The starting design is a 120-residue nanobody, modelled against a mostly helical surface of an anti-sigma factor antagonist from Sporomusaceae.

Target sequence: MEVNKVGEITVVTILTRVDANSAKAVETKMSELLSGGTKKIVCNFSQNEYISSAGLRVFLSVLKTMRKSGGSIALCSLRPQVSEVFDMAGFIPLFTICDTADEAIQQLS

Starting nanobody sequence: EVQLVESGGGLVQPGGSLRLSCTTSTSLLIFNVMGWYRQAPGKQRELVASIRTRGRTRYADSMKGRFTISRDNARNTVFLEMNNLTTEDTAVYYCNAFRITPDLELLEYWGQGTQVTVSS

Modelled complex:
């Protein structure tokens, strides 16, 4: 899982699959970034093809932590099938969702 | 404790229709989204249809025009009307509900499933 910085914004490229086997690794990495003081995160879903309910719980937990710390999170580049999962789970109105990483970075700037 | 109970499954001939029901032990209004999934033998569980609290529906592409999801808040029940059934619709159908708590916890509920068999 790739992590880059653009100014004060941390950009995380999400795994191709976030399922029951890989959701823990995503959770661990996100926890490390948050405990390290990260205040602005962009999650880039351009390579993500699948997310399970375990994966959804990870991102909801990140959102919760960011709201408590006064930080910000944005998601971008959701493929149609993944966007549908977010919609069916009721996640769309909870998150800032952008078409591209550049747009997401601009939203958090 | 939230419980989801499906009913209405059974054996039906190709071209036939069935109406599935999912009754909850609580008000439907506590759920952000409810839906129906199905799983055929040897296949992964797949979405059939979902419905939000305010009534917006979504359908898997393969179900468009044949299946209708609806809700009756007074009876705490979500329905799936299935028309023009084929043998490829044979599966166990599961009711599902998501609740996102004010503390941003995702609670997911599943029924035990109801068998739908389409056979001549």
């Amino acid at each position: 899982m790739e992590v880059n910085k653009v100014g004060e914004i941390t950009v995380v490229t999400i795994l191709t699959r976030v399922d029951a086997n890989s959701a823990k690794a995503v959770e661990t990495k996100m926890s490390e970034l948050l405990s390290g003081g990260t205040k602005k995160i962009v999650c880039n879903f351009s390579q993500n093809e699948y997310i399970s309910s375990a994966g959804l719980r990870v991102f909801l937990s990140v959102l919760k932590t960011m709201r408590k710390s006064g930080g910000s999170i944005a998601l971008c580049s959701l493929r149609p099938q993944v966007s549908e999962v977010f919609d069916m789970a009721g996640f769309i109105p909870l998150f800032t969702i952008c078409d591209t990483a550049d747009e997401a970075i601009q939203q958090l700037s | 404790e939230v419980q989801l109970v499906e009913s209405g499954g059974g054996l039906v001939q190709p071209g036939g229709s069935l109406r599935l029901s999912c009754t909850t032990s609580t008000s439907l209004l506590i759920f952000n989204v409810m839906g129906w999934y199905r799983q055929a033998p040897g296949k992964q569980r797949e979405l059939v249809a979902s419905i939000r609290t305010r009534g917006r529906t979504r359908y898997a592409d393969s179900m468009k025009g044949r299946f209708t999801i609806s809700r009756d808040n007074a009876r705490n029940t979500v329905f799936l009307e299935m028309n023009n059934l084929t043998t490829e619709d044979t599966a166990v159908y599961y009711c599902n509900a998501f609740r996102i708590t004010p503390d941003l916890e995702l609670l997911e509920y599943w029924g035990q499933g109801t068998q739908v068999t389409v056979s001549s």

Residues are numbered sequentially along each chain, not by an antibody convention, and belong to the nanobody unless marked as the target's. All structures here are computed, and the effect of each substitution is inferred from the predicted interface rather than measured.

Of the three binding loops, CDR3 covers the most ground. Its F98, I100, L104 and L106 lie against a largely nonpolar patch that includes target L60, L63, A89, F91 and L94, while E105 and E108 form salt bridges with target K64 and R57, respectively. V33 in CDR1 and L47 in the framework touch target M88. In CDR2, R52, R56 and R58 all pair with target D87. Each mutant is made from the best design so far, called the parent, and compared with it.

## Mutant 1: R52->D

R52->D reverses the charge of a CDR2 residue that pairs with target D87. In this model, the substitution appears to leave the nanobody better at binding the target, and it is carried forward.

D52 rests against target M88. Elsewhere, N32 gains a hydrogen bond to the backbone of target A89 and R58 reaches target V85, while I100 leaves target L94. Giving up a salt bridge may pay here because it relieves repulsion among arginines crowded around one carboxylate.

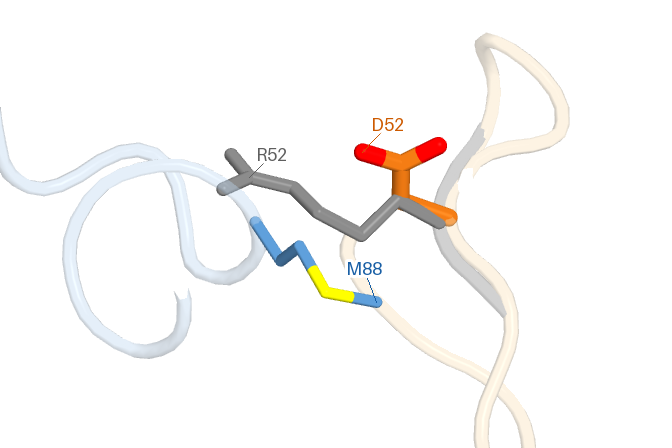
R52->D beside target M88, with the old binder laid onto the new pose, the old side chain gray, the new one orange and the target blue. Each close-up shows one of several predicted models, with close polar atoms joined by dashes; the text follows the consensus of the predictions, so the two can differ.

## Mutant 2: M34->A

M34->A shortens a CDR1 residue that has no stable contact with the target. The mutant's predicted binding is stronger than the parent's, so it becomes the new parent.

A34 makes no stable contact either, leaving the gain unexplained by the interface. This position usually faces a nanobody's core, so a smaller side chain might change how the loop settles.

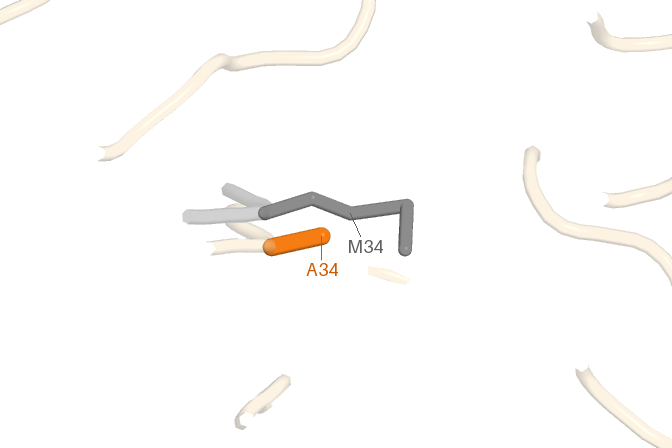
M34->A, with no target residue near enough to be drawn.

## Mutant 3: F98->L

F98->L removes a CDR3 aromatic ring that lies against target S53 and A89. Relative to the parent, the substitution seems to strongly disfavor complex formation in the model, and F98 stays.

The mutant cannot be placed reliably on the target, so its contacts are unknown. In this parent, the ring may supply packing that the smaller leucine cannot.

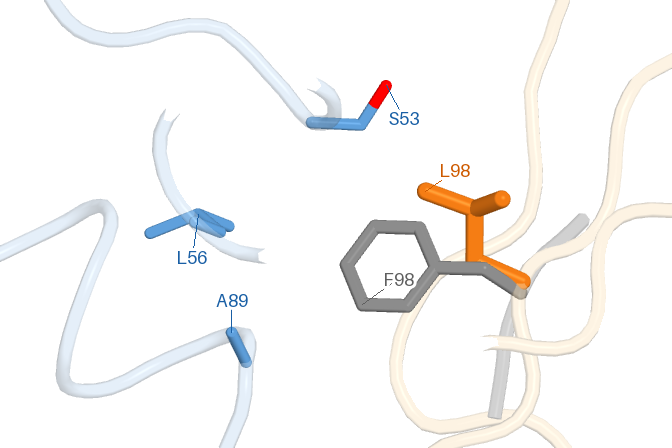
F98->L laid onto the earlier design's pose, with target S53, L56 and A89.

## Mutant 4: D52->T and L104->M

D52->T alters the CDR2 contact with target M88, and L104->M alters a CDR3 leucine nestled among target L60, L63, K64, R67 and L94. Predicted binding is judged far worse than the parent's, and neither substitution is kept.

T52 still touches target M88, and M104 keeps the leucine's partners except target L94. CDR1 loses both the N32 hydrogen bond and the contact of V33 with target M88. This pair alone cannot show which substitution is responsible.

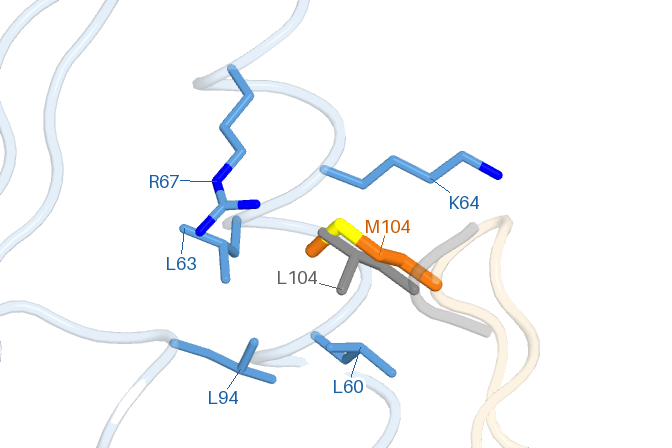
L104->M among target L60, L63, K64, R67 and L94.

## Mutant 5: L106->V

L106->V trims a CDR3 side chain that leans on target L56 and R57. The substitution greatly weakens the modelled association, and the parent stands.

No dependable arrangement of the complex emerges. Valine is shorter and branches closer to the backbone, so it may fail to reach the target helix or may distort the loop.

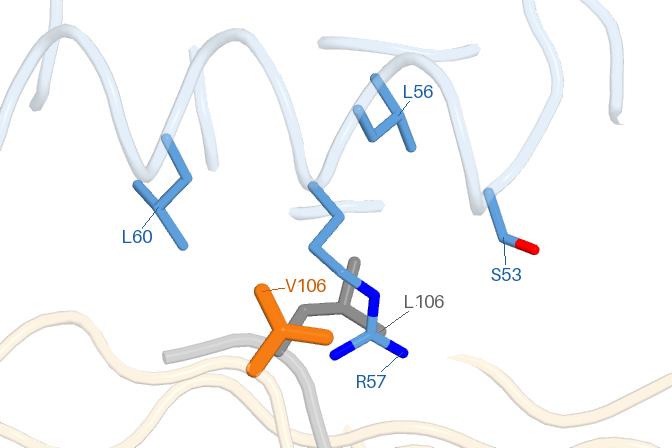
L106->V near target S53, L56, R57 and L60.

## Mutant 6: V33->I and L104->W

V33->I enlarges a CDR1 contact with target M88, while L104->W puts a bulky ring where leucine meets target L60, L63, K64, R67 and L94. Once both are introduced, the predicted interaction weakens sharply, and the pair is dropped.

The nanobody's position becomes uncertain. Overfilling a snug site is plausible, particularly with tryptophan, but either substitution could be at fault.

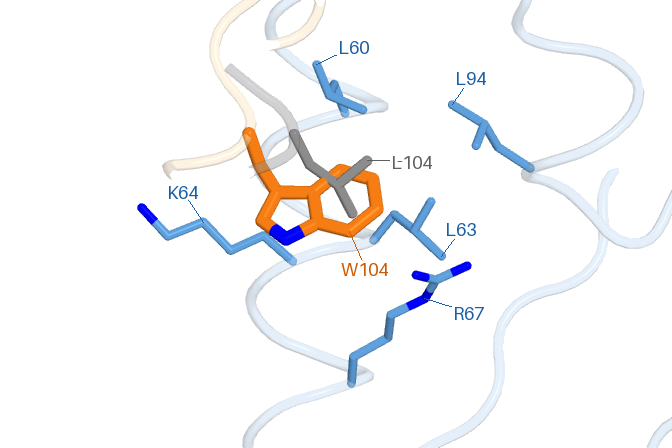
L104->W with target L60, L63, K64, R67 and L94.

## Mutant 7: R56->K

R56->K keeps the positive charge of a CDR2 residue that touches target D87 and M88 and forms a salt bridge with the former. In this model, lysine appears to make the nanobody a better binder, and it joins the parent.

K56 preserves the salt bridge and the contact with target M88, and now also lies against target E84. Its slimmer tip may fit more easily near these two acidic residues of the target helix.

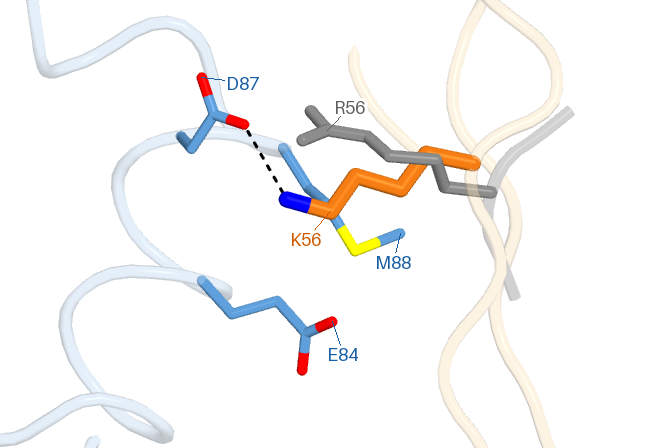
R56->K beside target E84, D87 and M88.

## Mutant 8: R54->K

R54->K makes the same exchange at another CDR2 arginine, which in the parent pairs with target D87. This mutant's computed binding is weaker than the parent's, so R54 remains.

K54 has no lasting contact with the target, and R58 loses its contact with target E84. Lysine may lack the reach or geometry to pair from here. An exchange that suits one position need not suit another in the same loop.

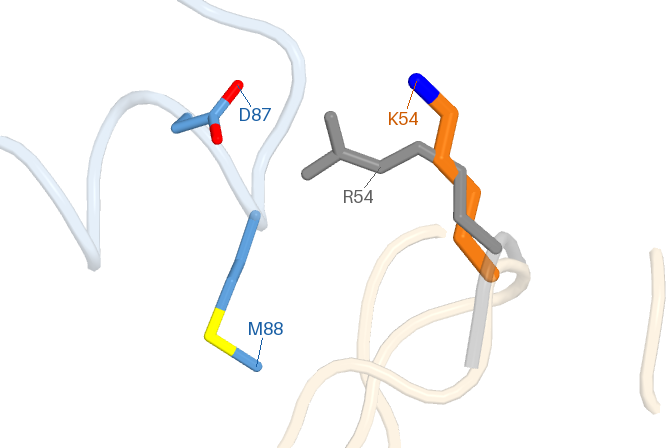
R54->K with target D87 and M88.

## Mutant 9: R54->N and F98->L

R54->N replaces the arginine paired with target D87, and F98->L replaces the ring resting on target A89. Together they seem to leave predicted complex formation essentially unaffected, and the parent is retained.

N54 makes no stable contact, and L98 touches target S53. I100 gains target G90 and L94, and L106 gains a backbone hydrogen bond to target R57, while the N32 hydrogen bond and the contact of R58 with target V85 disappear. The CDR3 gains may offset the losses. F98->L was very costly alone in an earlier parent, so its effect appears to depend on the surrounding sequence.

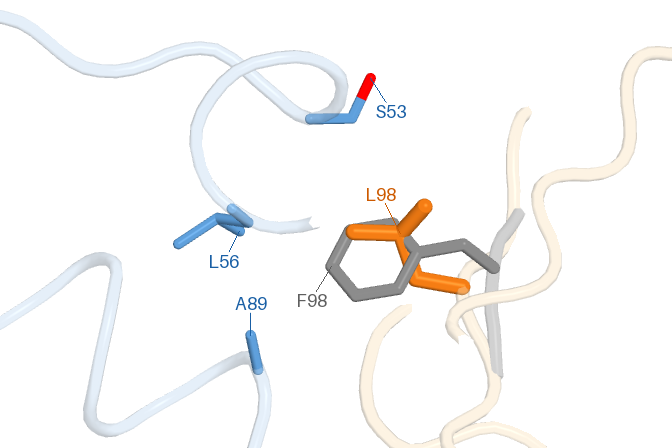
F98->L near target S53, L56 and A89.

## Mutant 10: D103->E

D103->E lengthens an acidic CDR3 residue that makes a backbone hydrogen bond to target K64. Predicted binding is judged equivalent to the parent's, and D103 stays.

E103 makes the same bond, as is reasonable for an interaction that runs through the main chain and should depend little on side-chain length.

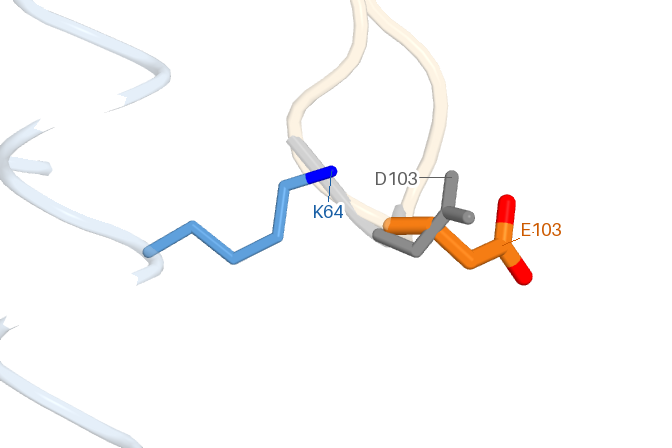
D103->E beside target K64.

## Mutant 11: D52->N and F98->W

D52->N removes the charge next to target M88, and F98->W enlarges the ring on target A89. The pair weakens the modelled association and is not carried forward.

N52 keeps its contact with target M88 and adds a hydrogen bond to that residue's backbone. W98 touches target L56 and A89, and L106 gains a backbone hydrogen bond to target R57. However, K56 leaves target E84 and L104 leaves target L94. New contacts do not guarantee improvement: either the lost charge or the added bulk may outweigh them.

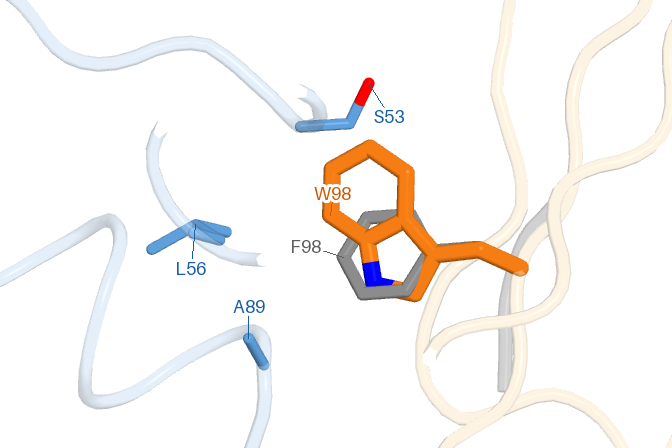
F98->W with target S53, L56 and A89.

## Mutant 12: R58->E and F98->L

R58->E reverses the charge of a CDR2 residue lying across target E84, V85 and M88, while F98->L removes the ring on target A89. With both introduced, the predicted interaction persists about unaltered, and the parent stands.

E58 touches only target M88, and L98 again shifts to target S53. Leucine is thus tolerated in both double mutants that carry K56, though the cause is not isolated. A positive charge at position 58 seems dispensable in this setting.

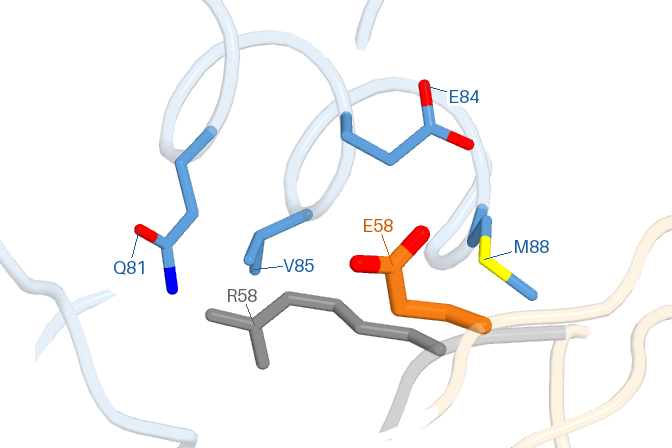
R58->E near target Q81, E84, V85 and M88.

## Mutant 13: I51->V

I51->V shortens a CDR2 residue that only grazes target M88. In this model, the nanobody appears no better or worse at binding, so I51 is kept.

V51 is just as marginal to the interface, suggesting that the missing carbon contributes little there.

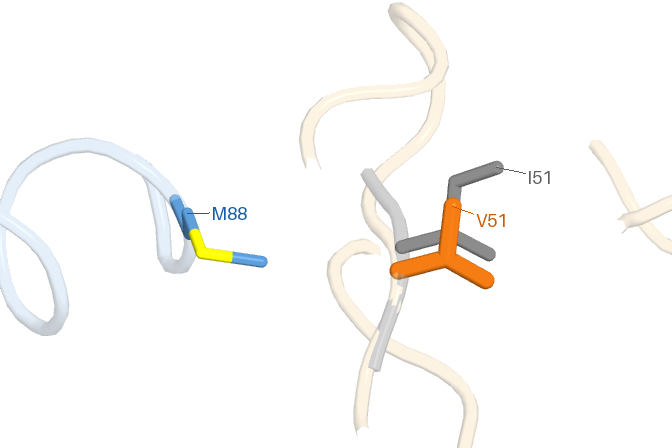
I51->V beside target M88.

## Mutant 14: L104->F

L104->F places an aromatic ring in the CDR3 site bounded by target L60, L63, K64, R67 and L94. The mutant's binding is predicted to be weaker than the parent's, and leucine stays.

F104 touches the same residues, so the contacts alone do not explain the loss. A flat, rigid ring may match this surface less well than branched leucine.

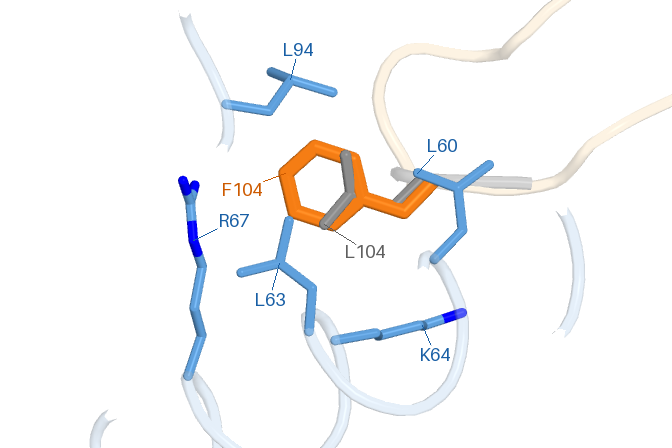
L104->F among target L60, L63, K64, R67 and L94.

## Mutant 15: R54->A

R54->A cuts the CDR2 arginine paired with target D87 back to a methyl group. Relative to the parent, this seems to strongly disfavor the modelled complex, and it is discarded.

A54 has no stable partner on the target. The lost salt bridge probably matters but cannot be the whole explanation, since lysine loses it at less cost, and asparagine alongside F98->L at no evident cost. A polar side chain may also help the loop hold its shape.

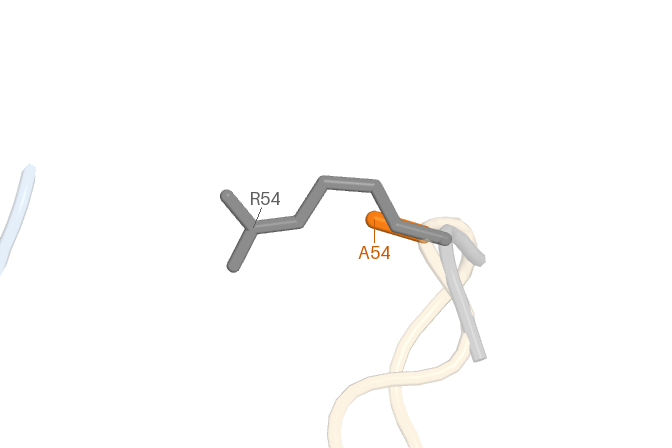
R54->A, with the old binder laid onto the new pose and no target residue near enough to be drawn.

## Mutant 16: I100->R

I100->R puts a charge on a CDR3 residue that sits against target L60 and F91. Computed binding is judged worse than the parent's, so I100 remains.

R100 keeps both contacts and reaches target L94, but N32 loses its hydrogen bond to target A89. The arginine stem can pack here, yet its charged end is probably costly to hold against so nonpolar a patch.

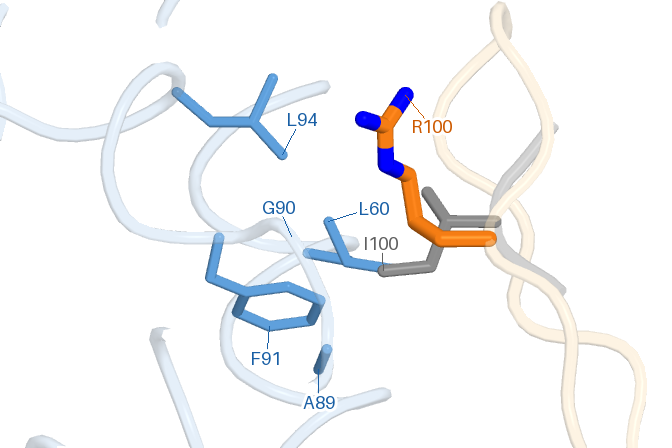
I100->R with target L60, A89, G90, F91 and L94.

## Mutant 17: N32->I and V33->F

N32->I replaces the CDR1 residue that touches target A89 and hydrogen-bonds to its backbone, and V33->F enlarges the neighbor on target M88. The pair greatly weakens the predicted association and is dropped.

The model finds no trustworthy placement for this mutant. Isoleucine's side chain cannot form the hydrogen bond, and phenylalanine may crowd target M88, but their effects cannot be separated.

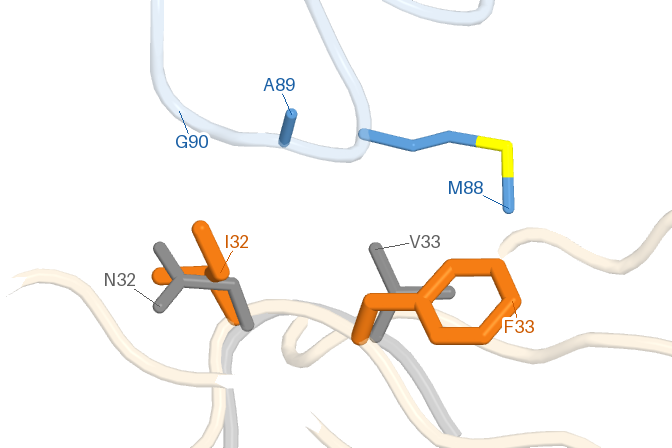
N32->I and V33->F near target M88, A89 and G90.

## Mutant 18: D52->T

D52->T, now alone, puts a neutral, branched side chain at the CDR2 contact with target M88. Once it is introduced, the computed interaction weakens sharply, and D52 stays.

T52 still touches target M88, but V33 no longer does. R54 loses its salt bridge to target D87 and K56 leaves target E84, although L106 gains a backbone hydrogen bond to target R57. Aspartate may therefore organize its positively charged neighbors, which would also fit the poorer results with arginine and asparagine here. D52->T could account for the loss in mutant 4, leaving the effect of L104->M unknown.

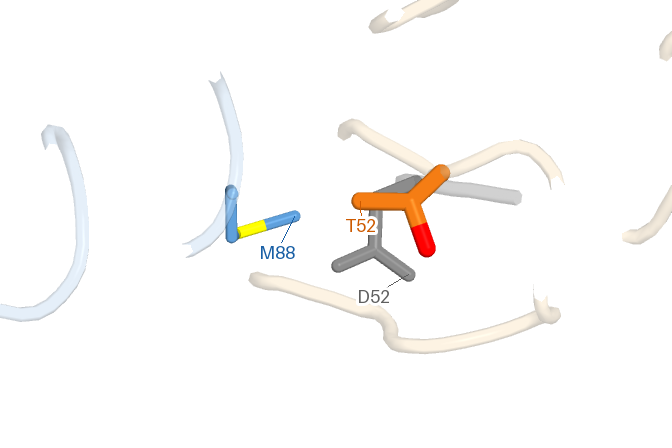
D52->T beside target M88.

## Mutant 19: L29->S and R58->M

L29->S changes a CDR1 residue with no stable target contact, and R58->M removes the charge from the CDR2 side chain spanning target E84, V85 and M88. In this model, the pair appears to leave the nanobody better at binding, and both substitutions are kept.

S29 makes no stable contact and M58 keeps the arginine's partners, so the contacts do not explain the gain. Methionine may offer similar packing without burying a charge, but an indirect contribution from S29 is also possible.

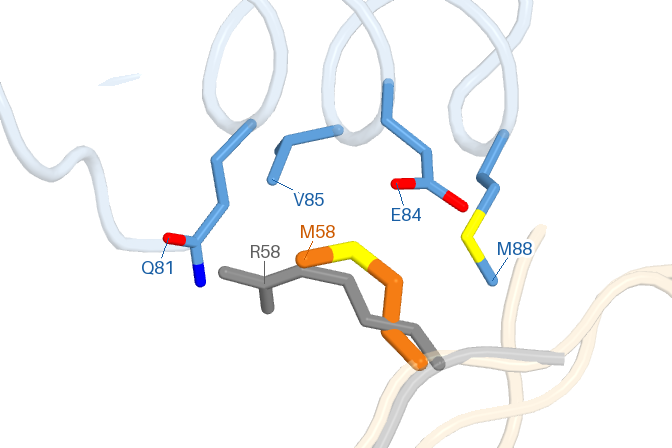
R58->M with target Q81, E84, V85 and M88.

## The resulting design

Mutant 19 is the best design overall. It carries L29->S, M34->A, R52->D, R56->K and R58->M, and is predicted to bind far better than the starting nanobody, with a confidently modelled interface.

Final nanobody sequence: EVQLVESGGGLVQPGGSLRLSCTTSTSLSIFNVAGWYRQAPGKQRELVASIDTRGKTMYADSMKGRFTISRDNARNTVFLEMNNLTTEDTAVYYCNAFRITPDLELLEYWGQGTQVTVSS

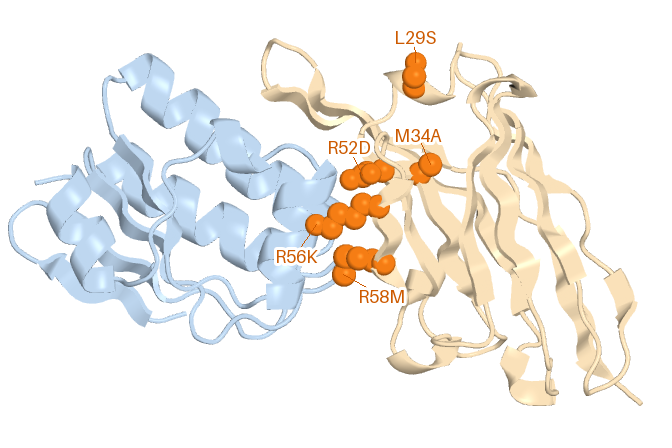
The whole final complex, with the target pale blue, the binder pale orange and the side chains that differ from the start as orange spheres.

## What this target wants from a binder

The predictions favor a CDR3 with closely fitted nonpolar side chains: I100 on target L60 and F91, L104 among target L60, L63, K64, R67 and L94, and L106 on target L56 and R57. Phenylalanine is the safest choice at position 98, near target S53 and A89, with leucine tolerated only in some combinations. Acidic E105 and E108 complement target K64 and R57, though neither was varied.

Around target M88, the favored arrangement has V33, D52 and M58 supplying packing, N32 bonding to the backbone of target A89, and R54 and K56 pairing with target D87. Alanine is preferred to methionine at position 34, away from the contact surface, and positions 51 and 103 accept conservative substitutions.

The predictions argue against arginine or threonine at 52, lysine or alanine at 54, arginine at 100, an aromatic ring at 104 and valine at 106. Enlarging V33 or making N32 nonpolar also looks risky, although that evidence comes only from double mutants.